The target is an FHA domain-containing protein from an Acidobacteriota bacterium. Its site is a surface of β-strands and adjoining loops, where hydrophobic side chains lie among polar and charged ones.

Target sequence: MIIECTNCHARYQYDEDRFERKPSKKIKCAKCATIFEIHNPAFAAAKESEPKSGDSTFHKRDQAKKAQATAEANPALEEKSTGKVAGPQMPQGKRLSLAVINGPDAGSVYRIEKPRVTIGRTGADLALSDSEVSRNHAAVEIRDMTYVVEDLKSTNGTLIEGEKISGQTEIQNHSEFTIGGTTLMLIVTEDV

Starting minibinder, 63 residues: QNERDRRIFYRLLRMFLRMIEKNRRKAKDKGKEGRLSEKFIENMIIIMMEILRILERMIRESQ

Modelled complex:
């Protein structure tokens, strides 16, 4: 479904399965950080028109969750306790790539198809031949509509504009970061 | 603004040329006519389209 931020009117694709059968959820806009509520369309008017009339010995509201006092009764409570906004996984209609613009692997392109991609010399999602790159050097994460890069305690650090980053740092389309002798650029294109 | 776009343009163009040279060298070293893989073609298209988008923006903003 398409949702719209109440503050900046940015539009997003939201997967209705993320409601998890709840009537509504609060989400954080990736553009303006405004938290706004979205309503599950399957629950628009369903609450007041229950098919079962009244006498619900099902105990669904009666906390007849037989497991509360015993074992995993908390799972239902845990589902509710998150209360915080769950953001989208990957941007809709966009293709995300990491382009190697300098270094031994210059000319390589890696398509980002999952929310977290590791970069390093060995065993990483994006493997580089550069001997100055640590085995687990950096990671790129997709968070709602934002992208961040993080240094994974590398030997040589992760640099943006010549300065080492110390935590998760936001990047945008065409942002560059350098690890070892390798420079990568984030490329965000529209799916044609 | 315009200077940032120019820098990005040149860096992407340089990378694009390196993509081509690496593919050409690989085909020549194997002694076979180079067959472009679909993945290589997809990557070329991505980089070229981005170069063109930046160029278009630079032209538009210079008016």
């Amino acid at each position: 479904m398409i949702i719209e931020c109440t503050n900046c009117h940015a539009r997003y694709q939201y997967d209705e399965d993320r409601f998890e059968r709840k009537p509504s959820k609060k989400i954080k806009c990736a553009k303006c950080a405004t938290i706004f509520e979205i309503h599950n369309p399957a629950f628009a008017a369903a609450k007041e028109s229950e098919p079962k009339s009244g006498d619900s010995t099902f105990h669904k509201r009666d906390q007849a969750k037989k497991a509360q006092a015993t074992a995993e009764a908390n799972p239902a409570l845990e589902e509710k306790s998150t209360g915080k906004v769950a953001g989208p996984q990957m941007p809709q209609g966009k293709r995300l790539s990491l382009a190697v613009i300098n270094g031994p692997d210059a000319g390589s392109v890696y398509r980002i198809e999952k929310p977290r991609v590791t970069i390093g010399r060995t065993g990483a999602d994006l493997a580089l031949s550069d001997s100055e790159v640590s085995r687990n050097h950096a990671a790129v994460e997709i968070r709602d509509m934002t992208y961040v890069v993080e240094d994974l305690k590398s030997t040589n650090g992760t640099l943006i504009e010549g300065e080492k980053i110390s935590g998760q740092t936001e990047i945008q389309n065409h942002s560059e970061f350098t690890i070892g002798g390798t420079t990568l650029m984030l490329i965000v294109t529209e799916d044609v | 603004q315009n200077e940032r776009d120019r820098r990005i343009f040149y860096r992407l163009l340089r990378m694009f040329l390196r993509m081509i040279e690496k593919n050409r060298r690989k085909a020549k070293d194997k002694g076979k006519e180079g067959r472009l893989s679909e993945k290589f073609i997809e990557n070329m298209i991505i980089i070229m389209m981005e170069i063109l988008r930046i160029l278009e923006r630079m032209i538009r903003e210079s008016q």

All structures and binding outcomes here come from computation, and none has been measured.

Residues numbered 95 and above belong to the target, and those up to 63 to the binder. Initially, the binder's first helix lays M15 and M19 across the target stretch from A99 to V109. Its second helix reaches R95, V109 and the region around H174.

## Mutant 1

Changing L to V at position 12, M to Q at position 15 and R to N at position 18 is predicted to impair binding severely. In the starting design, L12 touches M185, M15 covers A99, V100, I101 and G107, and R18 hydrogen-bonds to N102. The mutant has no reliable pose, so lost packing is only a plausible explanation.

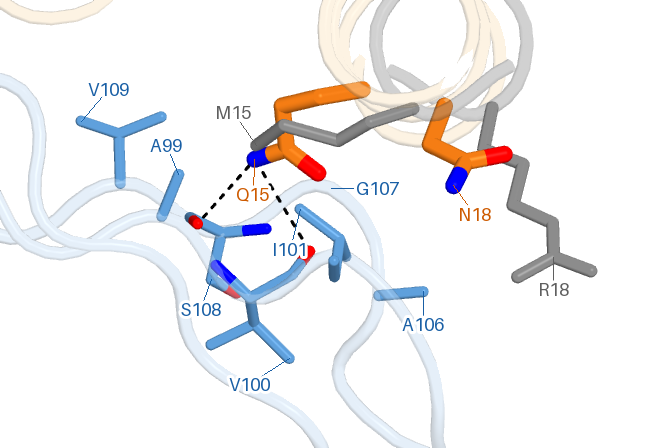
M to Q at position 15 and R to N at position 18 near I101 and A106, with old side chains gray, new ones orange and target residues blue. Here and below, any dashes link polar atoms that lie close in one sampled model; the discussion ignores those that don't recur across predictions.

## Mutant 2

With M to Q at position 19, I to E at position 47 and E to P at position 50, the design ranks far worse than the start. M19 and I47 originally rest against V109, while E50 hydrogen-bonds to N173 and H174. The new placement is uncertain, but polar groups may suit V109 poorly, and proline may distort the second helix.

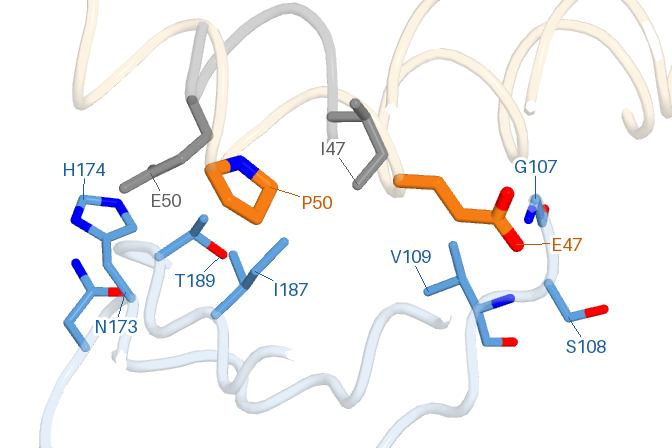
E to P at position 50 and I to E at position 47, overlaid on the earlier pose near H174 and V109.

## Mutant 3

R to D at position 18, N to D at position 43 and E to I at position 50 sharply lower predicted affinity. No dependable pose emerges. Isoleucine cannot make E50's side-chain hydrogen bonds, and aspartate may be too short to replace R18 at N102.

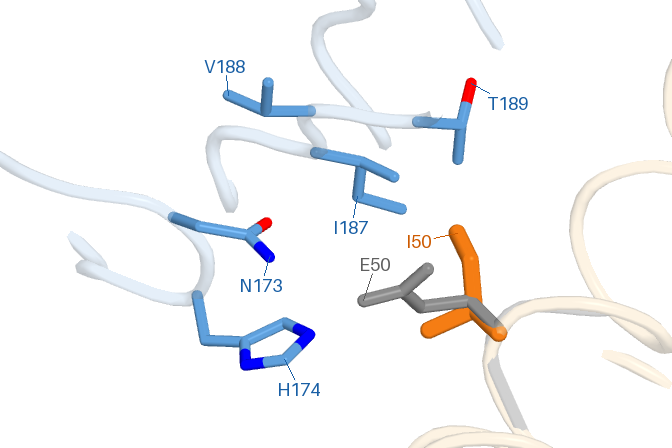
E to I at position 50, overlaid on the earlier pose near N173 and H174.

## Mutant 4

L to M at position 12, M to H at position 49 and R to Y at position 53 are expected to hurt greatly. Beforehand, L12 meets M185, R53 hydrogen-bonds to the V188 backbone, and M49 has no lasting target contact. Without a trustworthy new pose, the cause remains open.

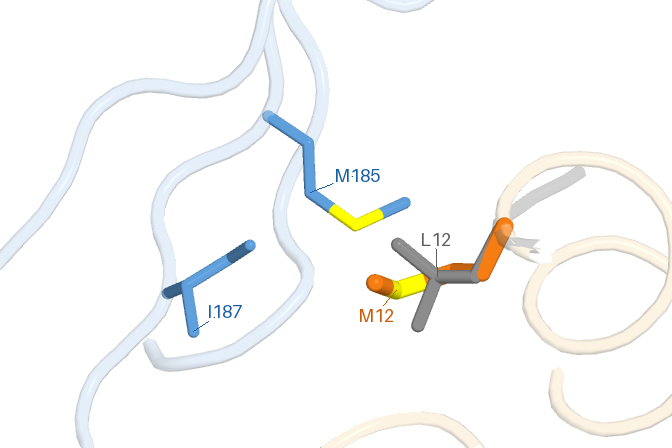
L to M at position 12 beside M185 and I187.

## Mutant 5

K to R at position 22 is predicted to improve binding over the start. Lysine's hydrogen bond to the A106 backbone gives way to a salt bridge with D105, although M15 loses touch with V100. Arginine's longer reach and broad charged group probably suit this acidic loop residue. This becomes the best design so far.

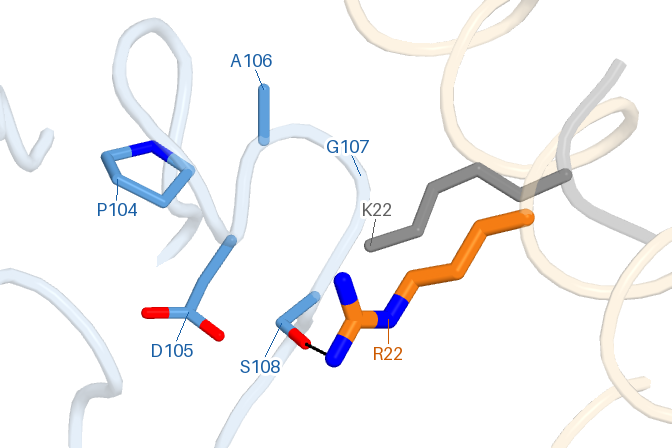
K to R at position 22 beside D105 and A106.

## Mutant 6

Adding R to Y at position 35, K to R at position 39 and N to D at position 43 gives a design that ranks better, and all three are kept. D43 retains asparagine's packing against V109 and adds a salt bridge to R111. That bridge may outweigh the positive charge R39 brings near R111, and the loss of E42 and I46 contacts with R95. Loop position 35 has no persistent target contact either way. D43 also appears in mutant 3, so its own contribution is unresolved.

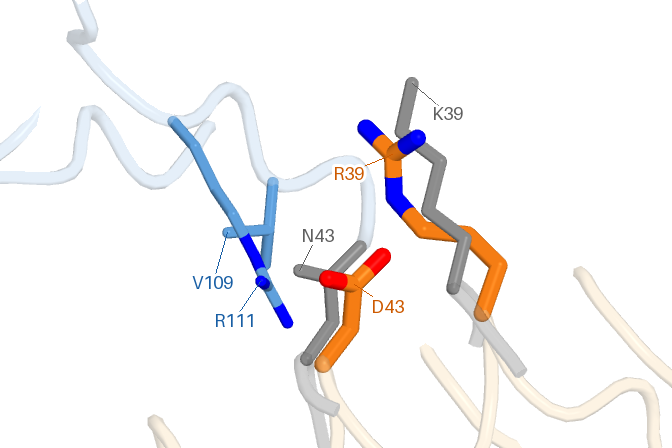
N to D at position 43 and K to R at position 39 near V109 and R111.

## Mutant 7

R to M at position 4, D to L at position 43 and E to Q at position 50 are predicted to weaken binding greatly. R4 only grazes the target, so removing the acids that face R111 and H174 seems the likelier cause, though the mutant cannot be placed reliably.

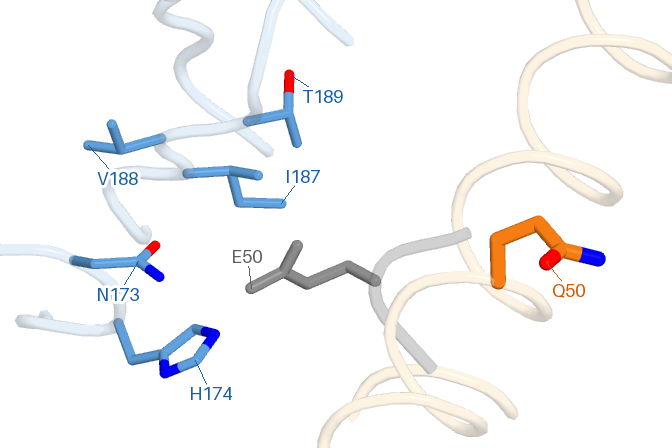
E to Q at position 50, overlaid on the earlier pose near N173 and H174.

## Mutant 8

After M to A at position 19, E to D at position 42 and E to A at position 50, predicted affinity is much lower. A19 keeps G107 but loses V109, D42 scarcely reaches E42's salt-bridge partner R111, and A50 touches I187 without hydrogen-bonding to N173 or H174. All three side chains appear too short for their former roles.

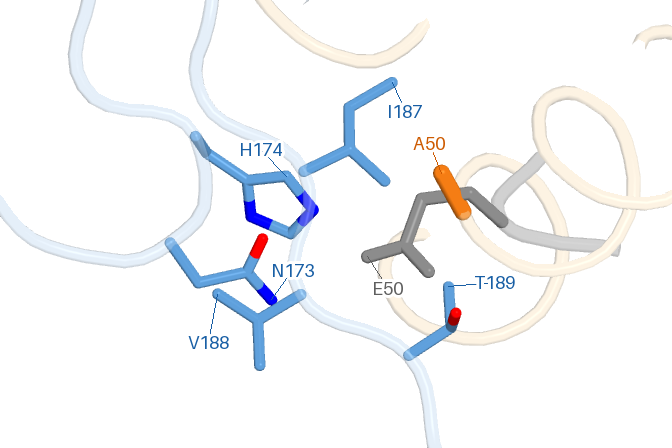
E to A at position 50 near N173, H174 and I187.

## Mutant 9

The combination of M to Y at position 19, E to A at position 42 and D to S at position 43 ranks far worse. Tyrosine still lies against G107 and V109, but both salt bridges to R111 vanish. Lost charge pairing is a reasonable explanation, although tyrosine's bulk may also matter.

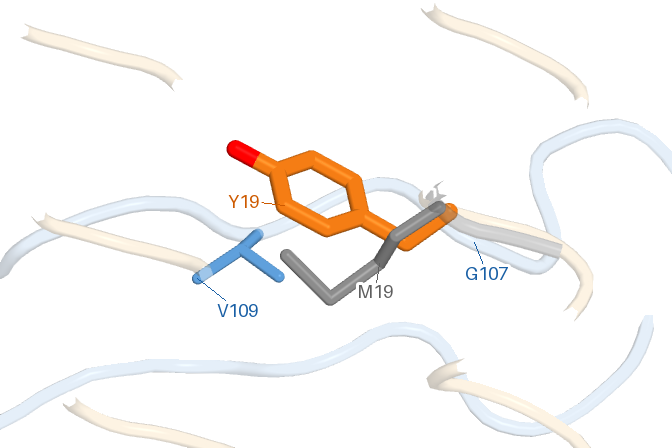
M to Y at position 19 near G107 and V109, with the old binder overlaid on the new pose.

## Mutant 10

M to Y at position 19, R to Y at position 53 and I to T at position 54 are expected to hurt badly. R53 only brushes T189 in the best design so far, whereas M19 rests on G107 and V109, and I54 on H174. A rigid ring and a small polar threonine may fit those places poorly, but no credible pose confirms it.

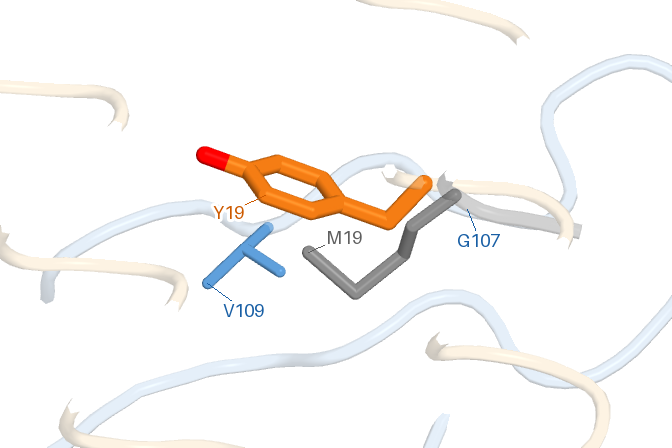
M to Y at position 19 beside G107 and V109.

## Mutant 11

M to L at position 15, I to M at position 46 and L to F at position 55 are predicted to strengthen binding. L15 keeps A99 and I101 while giving up V100 and G107. Position 46 trades R111 for R95 and T189, and position 55 still lacks a regular partner. Elsewhere, R22 gains S108 and E50 shifts its packing from H174 to T189, while L12 and I47 lose contacts. Better hydrophobic fit is possible, but no single change can be credited. All three carry forward.

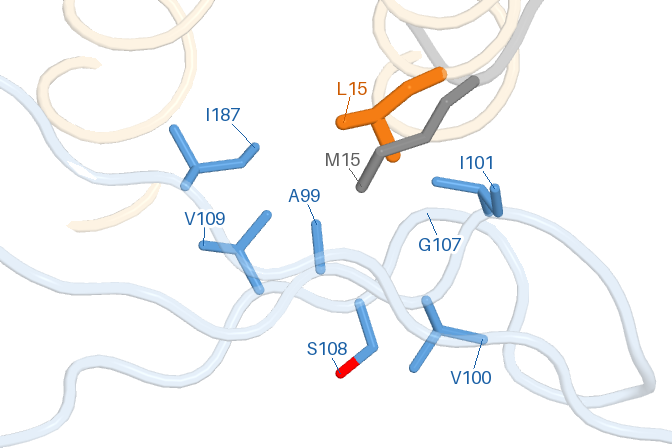
M to L at position 15 near A99 and I101.

## Mutant 12

R to M at position 18 leaves the ranking essentially unchanged. Hydrogen bonds to N102 and the I101 backbone are replaced by packing against I101, while contact with A106 persists. Nonpolar contact may compensate for the lost bonds. The best design so far keeps R18.

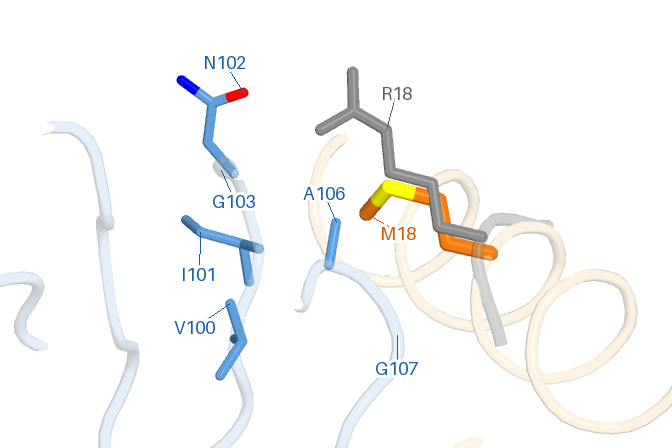
R to M at position 18 near I101, N102 and A106.

## Mutant 13

With R to Y at position 18, R to N at position 22 and R to Y at position 39, predicted affinity is lower. Y18 keeps A106 but loses the hydrogen bonds, N22 gives up the D105 salt bridge, and Y39 disengages from R111. A looser hold on the target loop may outweigh any relief of repulsion at R111.

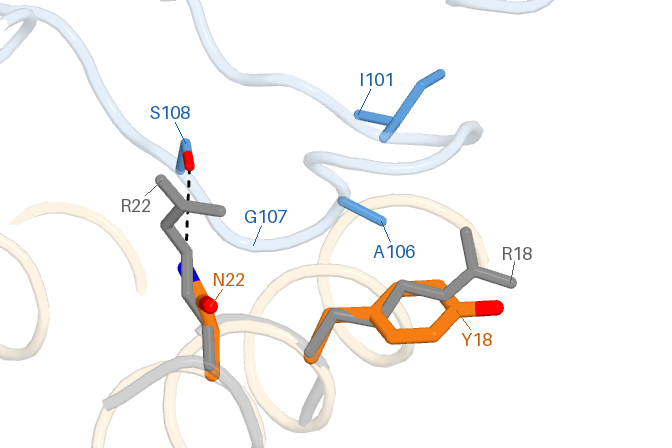
R to N at position 22 and R to Y at position 18 near A106 and S108, with the old binder overlaid.

## Mutant 14

L to A at position 15, M to N at position 19 and E to Y at position 42 rank far worse together. The binder shifts, with A15 losing A99, N19 exchanging V109 for a hydrogen bond to the G107 backbone, and Y42 forfeiting the R111 salt bridge. New packing by I8, R11 and L12 apparently cannot compensate.

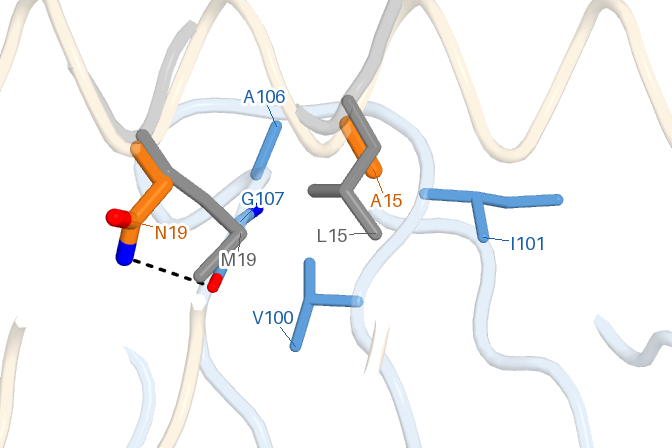
L to A at position 15 and M to N at position 19 near I101 and G107, with the old binder overlaid.

## Mutant 15

Changing L to R at position 15, E to K at position 42 and I to M at position 47 is predicted to impair binding heavily. The pose is unresolved. In the earlier arrangement, arginine would bring charge against nonpolar A99 and I101, and lysine would probably repel R111.

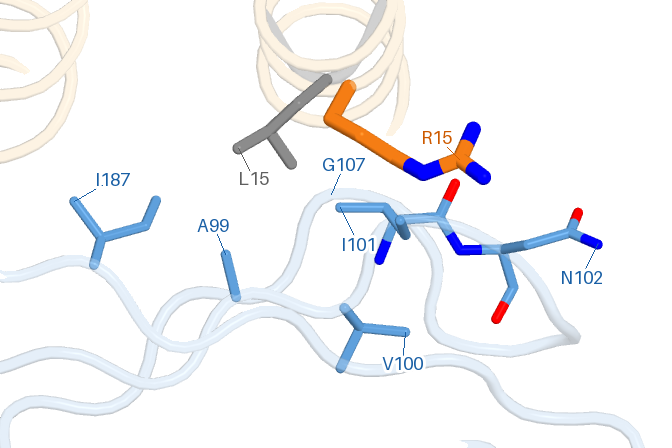
L to R at position 15, overlaid on the earlier pose near A99 and I101.

## Mutant 16

L to Q at position 15, R to E at position 18 and M to F at position 46 give much lower predicted affinity. In a shifted pose, Q15 adds a hydrogen bond to the S108 backbone and F46 adds S97 and I187, while E18 loses arginine's hydrogen bonds. The extra contacts may not repay the cost of holding a polar amide against A99 and I101.

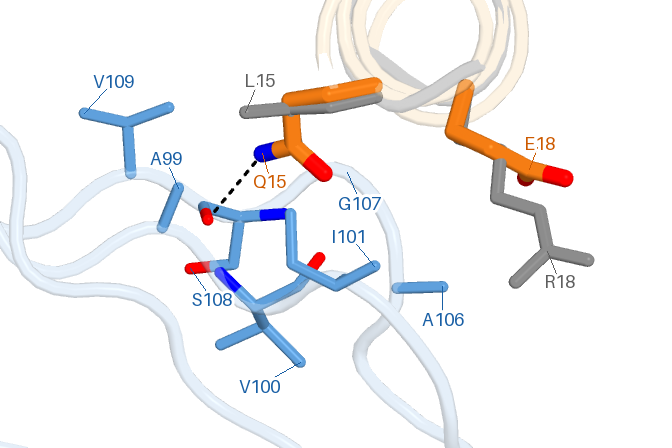
L to Q at position 15 and R to E at position 18 near I101, A106 and S108, with the old binder overlaid.

## Mutant 17

K to E at position 26 ranks about the same and is not kept. Neither side chain engages the target consistently, which may explain why reversing the charge matters little, even though R18 loses its hydrogen bond to N102.

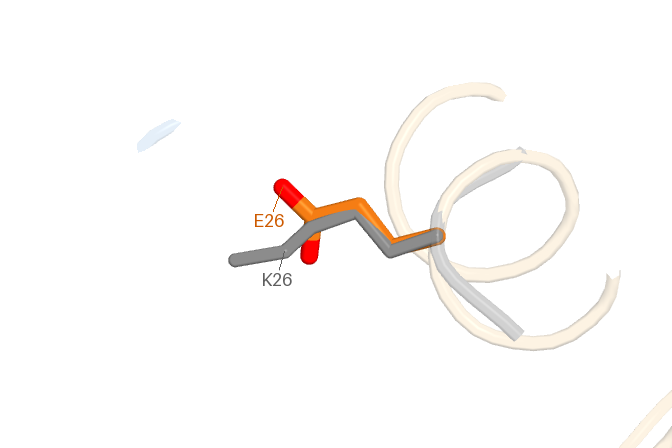
K to E at position 26, with the old binder overlaid and no target residue close enough to draw.

## What the predictions favor

The best design overall is mutant 11, which ranks far better than the start and has a confidently predicted interface. It carries the new residues L15, R22, Y35, R39, D43, M46 and F55.

Final sequence: QNERDRRIFYRLLRLFLRMIERNRRKAKDKGKEGYLSERFIEDMIMIMMEILRIFERMIRESQ

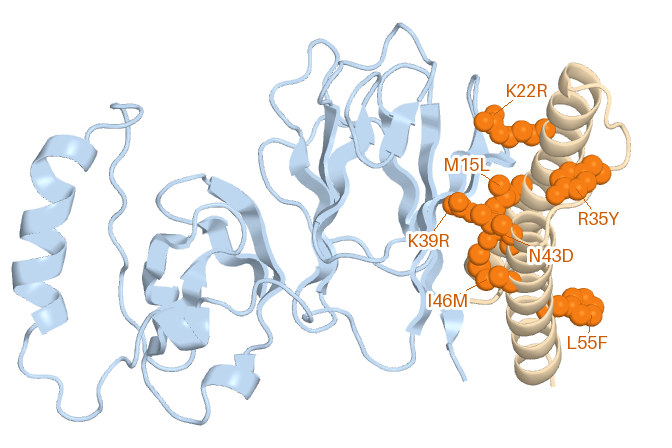
The final complex, with the target pale blue, the binder pale orange and changed side chains as orange spheres.

On the first helix, the predictions favor medium-sized hydrophobic side chains: leucine at position 15 against A99 and I101, and methionine at 19 against G107 and V109. Arginine at 22, paired with D105, is the only gain traced to a single change. Position 18 accepts arginine or methionine.

On the second helix, they favor acids at positions 42 and 43 facing R111, and glutamate at 50 for N173 and H174, with M46 accommodated against R95 and T189. I8 and I54 also rest on H174, and R11 pairs with E176, though their individual importance is untested.

The predictions argue against polar or very small residues at 15 and 19, tyrosine at 19, removing the acids near R111, and replacing E50. These warnings come from combined changes, so each is an inference from a recurring pattern.